This target is the DNA-directed RNA polymerase sigma-70 factor from Micrococcales, a protein that helps RNA polymerase recognise promoters. The sequence used here may be only one of its domains.

Target sequence: MGMTFKSAAADAEFTRFVQQAAPSLLRTAWLLCGDEGRAEDLVQDALGKVYLKWGSVRAGRPAAYARRAIVNANTDRQRRRLPEILSSTAPDHSAETPSGLETIHSREVLLAALKKLPNRERQVVVLRYYVDLPEREVAEMLNVSLGSVKSSASRGLATLRASMSEKELRP

The starting binder was a 76-residue minibinder, and its first two helices made the contacts described below.

Starting binder sequence: MSEEERRGARARRMLRRWKRRFMRKLARMLREGVDREEVKEYARRQLRFLPLQFRGMYGEEGEKAARELVRRFESL

Co-folded model of the target and the binder:
Amino acid sequence: MGMTFKSAAADAEFTRFVQQAAPSLLRTAWLLCGDEGRAEDLVQDALGKVYLKWGSVRAGRPAAYARRAIVNANTDRQRRRLPEILSSTAPDHSAETPSGLETIHSREVLLAALKKLPNRERQVVVLRYYVDLPEREVAEMLNVSLGSVKSSASRGLATLRASMSEKELRP
Amino acid sequence: MSEEERRGARARRMLRRWKRRFMRKLARMLREGVDREEVKEYARRQLRFLPLQFRGMYGEEGEKAARELVRRFESL
């Protein structure tokens, strides 16, 4: 018949999925949009969509579904660029920042370089090399040809190499 | 400030952001002509799962904050 999301077991399963998937989803959103608060907004909204379809999505690839929702939502936001969606809160990163200065510097340099890429090149570079998805999966997710993925990756990496050291570029 | 206090403060900050987006989404649905009962059902489903989502992202303090917000909506 139908699956229900109201059972305690189903609720626990969804919560575990969020706990397990959130770090990767947040990193993806962060690399795509460059703002920690906006990345969390994107992930929260994507998880809301996953939840609405949990019965059908849970047996397949719910993290992939959420990632597609993040990419789509980020593309829509960049096209419209609504002021009330933009984060106005100062980041809290300065307090309990992990590791040394090199780690912080590398992330900032990477984000600055990604912001210079056209949206398509940024999406492809992030999904191919920082999420580590196969070219065909990226093409399907972005609804573009495999050739477009290849050319966007080539151009995006060339731009990053021109502005970043080999160490900073590695994921 | 303790780690629990920092996590709770973060969760409450992000919850306020979520509430603003949620309210804007509901208003947009109504403006676009979505049936009022469909809007209410969307809202009910999102509020049903908000504590689960926030627990997954922010831990017990996130769940607590989200449940407080849900209770306020249910009292309306």

The site on the target was mostly helical and had two characters. One part was acidic, with E36, E40, D41 and D45 close to the polar Q44. The other was largely apolar, with F14, V18, L26, V43, L47, Y51 and L52, though D11 sat at its edge. Binder helix 1 brought R10, R17 and R21 to the acids, while helix 2 laid residues such as L52, Q53 and M57 over the apolar part. All binding effects described here were computed; none was measured at the bench.

## Mutant 1: Q53->E

The swap Q53->E, on helix 2, ranked far worse, so the starting design stayed the template. Binder Q53 had hydrogen-bonded to the backbone of target Q44 and packed against Q44 and L47. With E53 the model gave no trustworthy placement, so the new contacts can't be read. A likely reason is charge: glutamate put a negative group beside an apolar leucine, in a region already rich in acids.

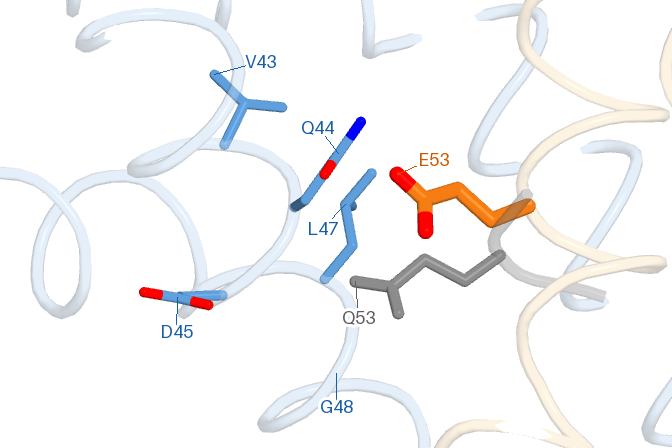
Close-up of the binder swap Q53->E near target V43, Q44, D45, L47 and G48, with the old side chain gray, the new one orange and target residues blue. Throughout, dashed lines are the polar contacts of just the one model drawn; the description keeps to bonds found in a majority of the models.

## Mutant 2: R17->N and F49->H

Together, R17->N on helix 1 and F49->H on helix 2 left the predicted affinity about the same, and the template was kept. R17 had packed on target G37 and paired with D41; N17 only grazed D41. H49 still packed on Y51, as F49 had, and added G48. Binder M14 lost its packing on G37. The new aromatic contact may have offset the lost charge pairing, but the swaps were not tested apart.

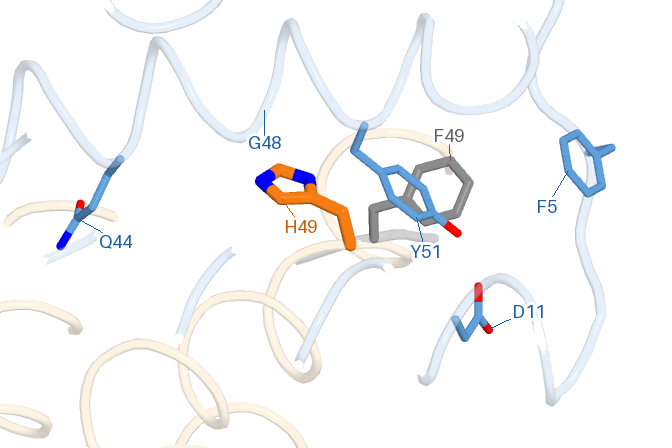
Close-up of the binder swap F49->H, with target F5, D11, Q44, G48 and Y51.

## Mutant 3: R10->G, R24->H and Q53->E

This mutant combined R10->G and R24->H on helix 1 with Q53->E on helix 2, and it is expected to be a far weaker binder than the template, which did not change. R10 had formed salt bridges with target E36 and E40, R24 had no lasting contact, and Q53 had served Q44 and L47. No reliable pose emerged for the mutant. Q53->E had already ranked far worse alone, so the share of the other two swaps can't be judged.

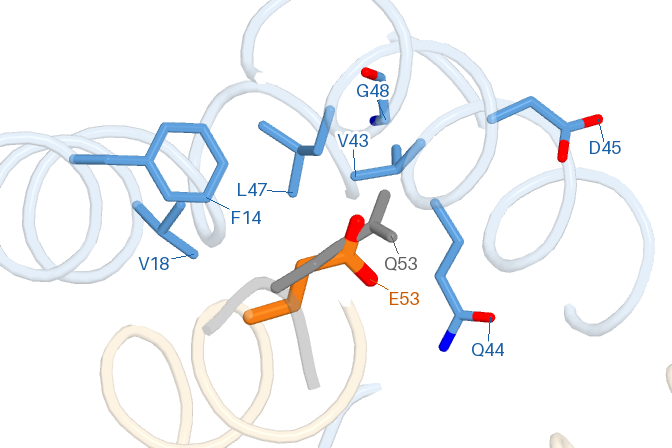
Close-up of the binder swap Q53->E, with target F14, V18, V43, Q44, D45, L47 and G48.

## Mutant 4: R21->S and R24->L

With R21->S and R24->L, both on helix 1, computed binding went down by a large margin, and the template stood. R21 had been a hub: it packed on target D41, formed salt bridges with D41 and D45, and hydrogen-bonded to Q44. S21 held none of these. R24 had no steady partner before or after the swap. The loss of a positive charge facing two aspartates probably mattered, though R24->L was not tested separately.

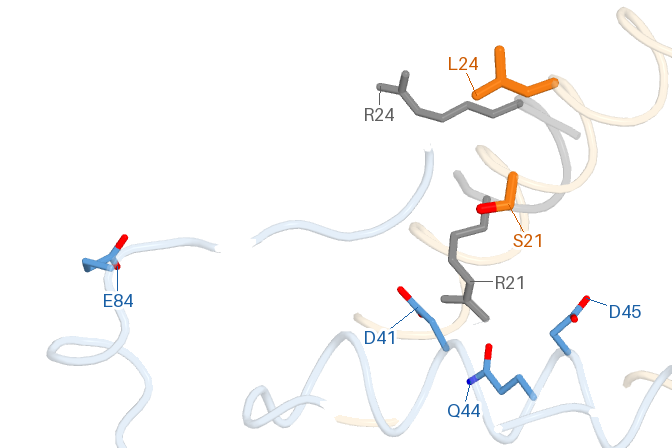
Close-up of the binder swaps R21->S and R24->L, with target D41, Q44, D45 and E84.

## Mutant 5: R21->Y and R24->F

Here the same positions became aromatic, R21->Y and R24->F, and the mutant ranked worse than the unchanged template. Y21 gave up the contacts with target D41, D45 and Q44 and packed on L86 instead, while F24 found no steady partner. On helix 2, Q53 lost its hydrogen bond to the Q44 backbone and M57 its packing on Q44. Tyrosine has size but no positive charge, which may be why it could not stand in for arginine beside the aspartates.

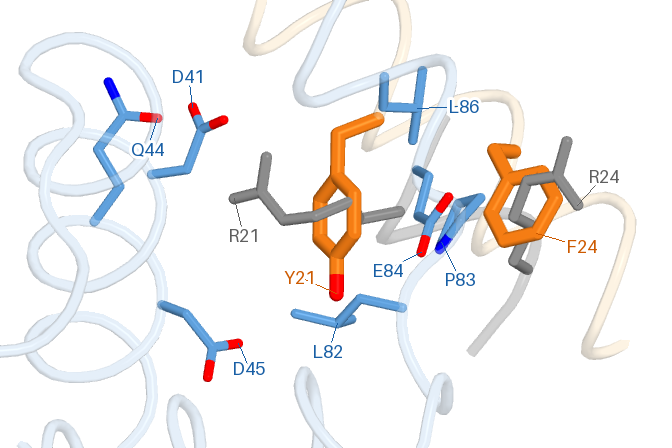
Close-up of the binder swaps R21->Y and R24->F, with target D41, Q44, D45, L82, P83, E84 and L86.

## Mutant 6: R17->Q, R21->Y and L52->A

R17->Q and R21->Y on helix 1 were joined by L52->A on helix 2; predicted affinity was far lower, and the template remained in place. The swaps removed two arginines that had paired with target D41, one of them also with D45, and cut back a leucine that had packed on D11 and F14. The mutant's pose was too uncertain to interpret. Less positive charge and less apolar surface both fit the result, but nothing here separates them.

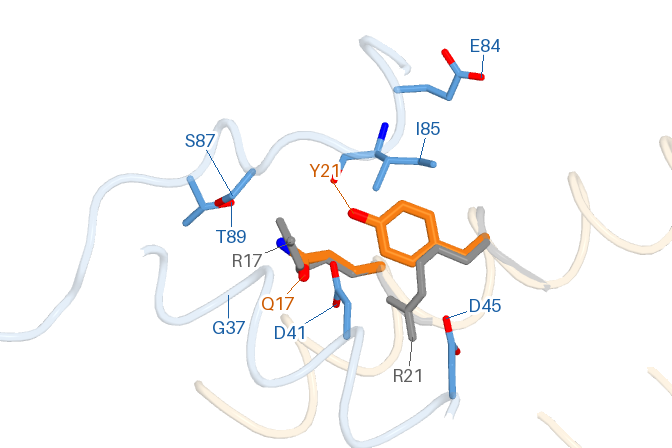
Close-up of the binder swaps R17->Q and R21->Y, laid onto the earlier design's pose, with target G37, D41, D45, E84, I85, S87 and T89.

## Mutant 7: R6->L and R17->E

The pair R6->L and R17->E, both on helix 1, ranked worse, and the template was retained. R6 had made only marginal contact with target E96, and L6 made none that lasted. At position 17 the change was sharper: an arginine paired with D41 became a glutamate close to that same aspartate. M14 also lost its packing on G37. Repulsion between like charges is the likeliest cause, although R6->L came along with it.

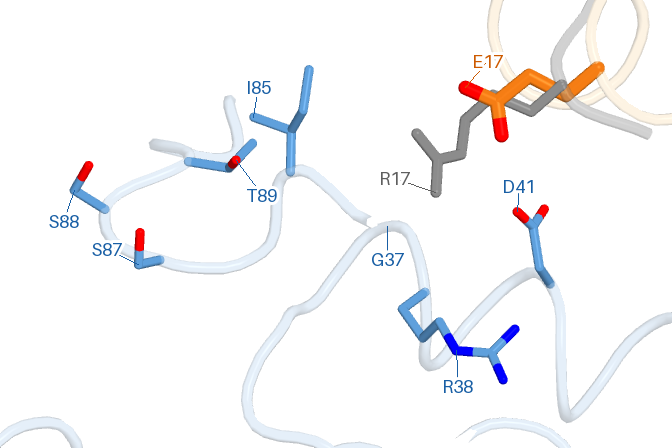
Close-up of the binder swap R17->E, with target G37, R38, D41, I85, S87, S88 and T89.

## Mutant 8: Q46->H

Q46->H, on helix 2, left computed binding essentially level, and the template was not replaced. Q46 had lightly touched target G48 and L52, whereas H46 packed on L52. The larger aromatic ring plausibly explains the firmer contact, but that contact brought no clear predicted gain.

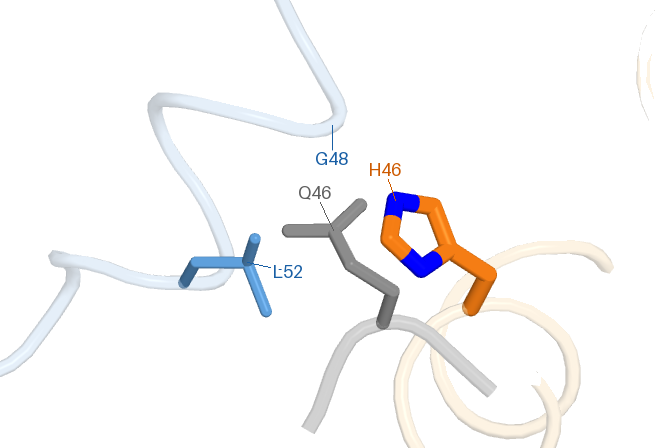
Close-up of the binder swap Q46->H, with target G48 and L52.

## Mutant 9: M14->V, R17->G and M57->I

M14->V and R17->G on helix 1, with M57->I on helix 2, made a mutant expected to bind far more weakly; the template carried on. V14 kept target E40 but lost G37, and G17 lost both G37 and D41. M57 had packed on L26, V43, Q44 and L47, while I57 made only light contact with V18, A22, L26 and L47. Elsewhere, R21 lost its salt bridge with D45, F54 its packing on Q44, and Y58 its hydrogen bond to E40. Isoleucine's shorter reach may have loosened the apolar contact, but the three swaps can't be told apart.

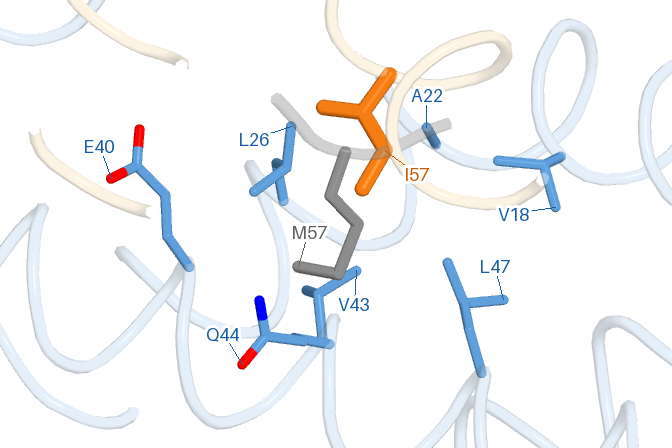
Close-up of the binder swap M57->I, with target V18, A22, L26, E40, V43, Q44 and L47.

## Mutant 10: R6->F and L52->I

R6->F on helix 1 and L52->I on helix 2 ranked worse as a pair, so the template held. F6 made slight contact with target A95 and E96, where R6 had touched only E96. I52 kept the packing on D11 and F14 and added Y51. These contacts don't explain the decline.

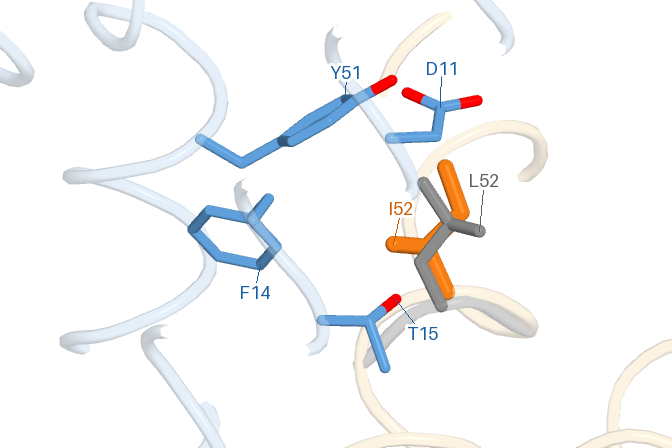
Close-up of the binder swap L52->I, with target D11, F14, T15 and Y51.

## Mutant 11: R48->F

By itself, R48->F on helix 2 sent predicted affinity far lower, and the template was unchanged. R48 had formed a salt bridge with target D11. Phenylalanine can't do that, and the model no longer placed the mutant with confidence. Losing the positive charge opposite D11 is the simplest explanation.

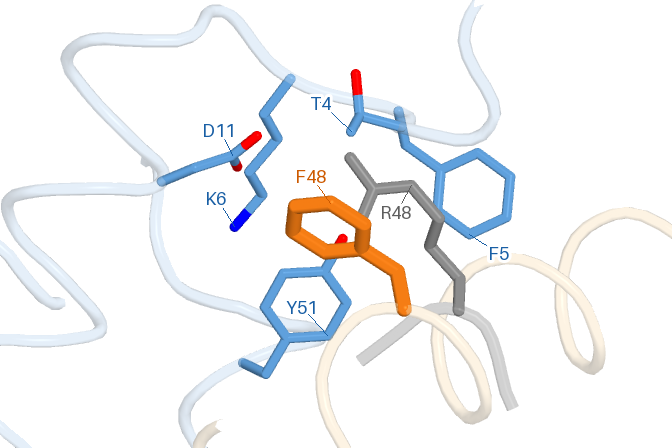
Close-up of the binder swap R48->F, with target T4, F5, K6, D11 and Y51.

## Mutant 12: Q53->F

Q53->F ranked better and became the new template. F53 still packed on target Q44 and L47 but gave up the hydrogen bond to the Q44 backbone. R48 gained packing on Y51, while M14 lost G37, F54 lost Q44 and M57 lost V43. An uncharged, apolar side chain probably suited the surface around L47.

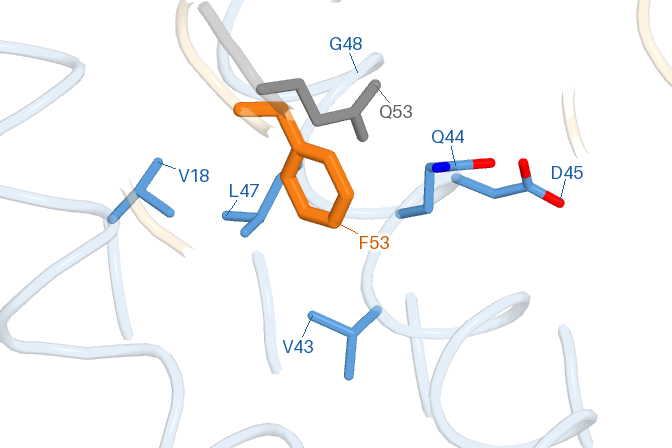
Close-up of the binder swap Q53->F, with target V18, V43, Q44, D45, L47 and G48.

## Mutant 13: W18->F and F53->A

W18->F on helix 1 and F53->A on helix 2 were added to that template; the mutant is expected to be a stronger binder, and it took over as template. F18 only brushed target Q44, on which W18 had packed, and A53 lightly touched F14 and V18 in place of Q44 and L47. In return, F54 and M57 packed on Q44, and the backbone of L52 hydrogen-bonded to T15. The smaller side chains may have given these neighbours room, though neither swap was tried alone.

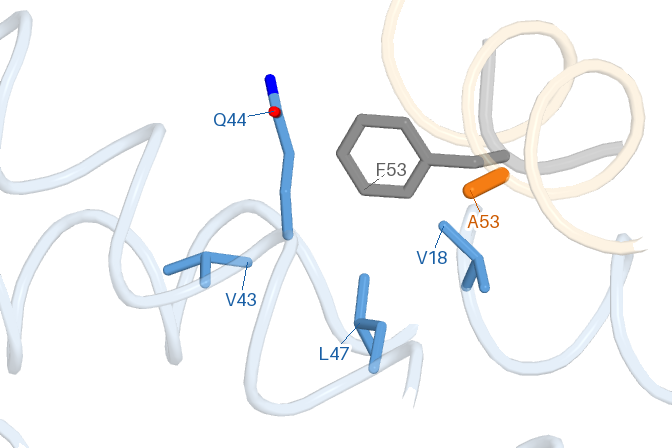
Close-up of the binder swap F53->A, with target V18, V43, Q44 and L47.

## Mutant 14: Q46->M, F49->M and R55->K

With Q46->M, F49->M and R55->K, all on helix 2, computed binding went up, and this mutant became the template. M46 packed on target G48 and L52, where Q46 had no steady contact. M49 kept F14, G48 and Y51 but not L47, and K55 packed on T15 as R55 had. Y42 gained L52, and M57 gained V43. Added apolar contact from M46 is a reasonable explanation, but the credit can't be divided among the swaps.

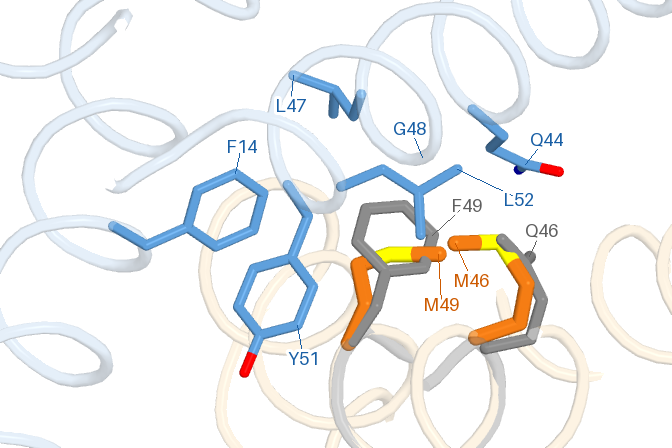
Close-up of the binder swaps F49->M and Q46->M, with target F14, Q44, L47, G48, Y51 and L52.

## Mutant 15: R10->N and Y58->E

R10->N on helix 1 and Y58->E on helix 2 ranked far worse, leaving the template as it was. R10 had paired with target E40, and Y58 had hydrogen-bonded to E40 and Q44. No dependable pose was found for the mutant. One swap removed a positive charge near E40 and the other added a negative one, so a charge clash is likely, with the two effects unseparated.

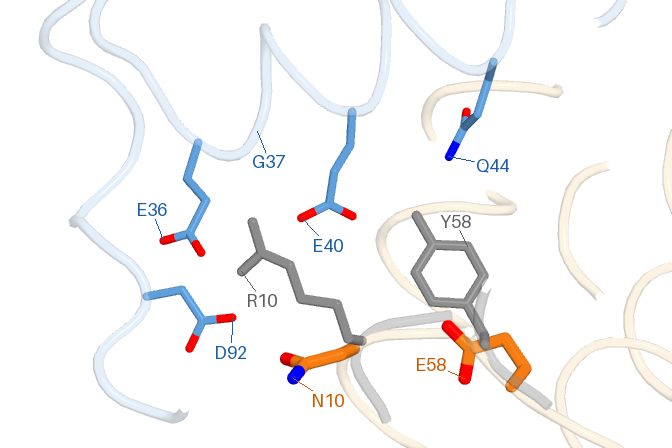
Close-up of the binder swaps R10->N and Y58->E, laid onto the earlier design's pose, with target E36, G37, E40, Q44 and D92.

## Mutant 16: M49->T

The single swap M49->T on helix 2 made predicted affinity far lower, and the template was kept. T49 still packed on target F14, G48 and Y51, but M14 lost G37, R45 its hydrogen bond to the L52 backbone, and M57 its packing on Q44. Threonine is smaller and more polar than methionine, which probably weakened the apolar contact.

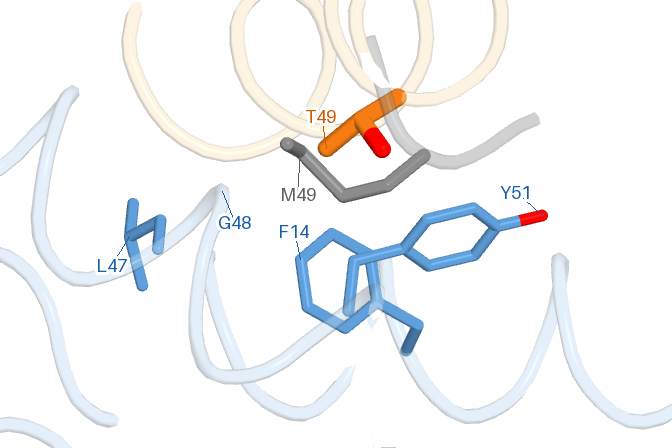
Close-up of the binder swap M49->T, with target F14, L47, G48 and Y51.

## The final design

The best design overall was the mutant carrying Q46->M, F49->M and R55->K on top of W18->F and an alanine at position 53. It ranked far better than the starting binder, and its modelled interface was confident.

Final binder sequence: MSEEERRGARARRMLRRFKRRFMRKLARMLREGVDREEVKEYARRMLRMLPLAFKGMYGEEGEKAARELVRRFESL

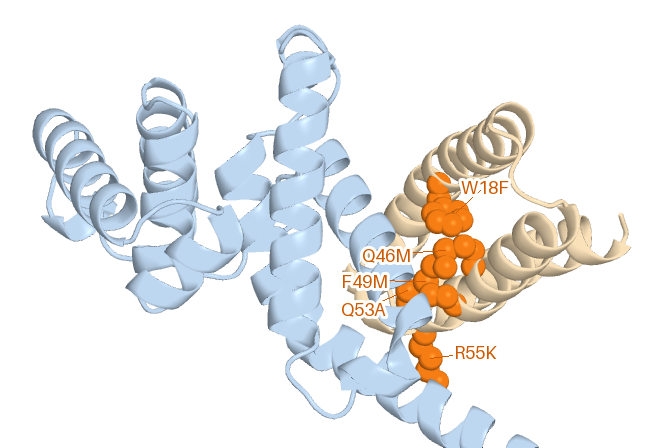
The whole final complex, with the target pale blue, the binder pale orange, and the side chains that differ from the start shown as orange spheres.

## What this target wants from a binder

The predictions favor a basic helix 1 against target E36, E40, D41 and D45. R21 looked most important there, since every mutant that lost it ranked lower, always alongside other swaps. R10 probably helps in the same way. Position 17 seemed more forgiving: asparagine was tolerated in one pair, but glutamate beside D41 is best avoided.

On helix 2, R48 should stay positive to face D11. Position 49 favors a sizeable side chain over F14, G48 and Y51; methionine served well, and threonine did not. Position 53 accepted phenylalanine and then alanine, but not glutamate, so an uncharged, apolar residue is the safer choice. Methionine at 46 looks useful against G48 and L52, though it was tested only in company. Keeping L52, M57 and Y58 is also favored, with less certainty, because their swaps always came with others. Above all, the predictions advise against adding negative charge to the binder face that meets this acidic site.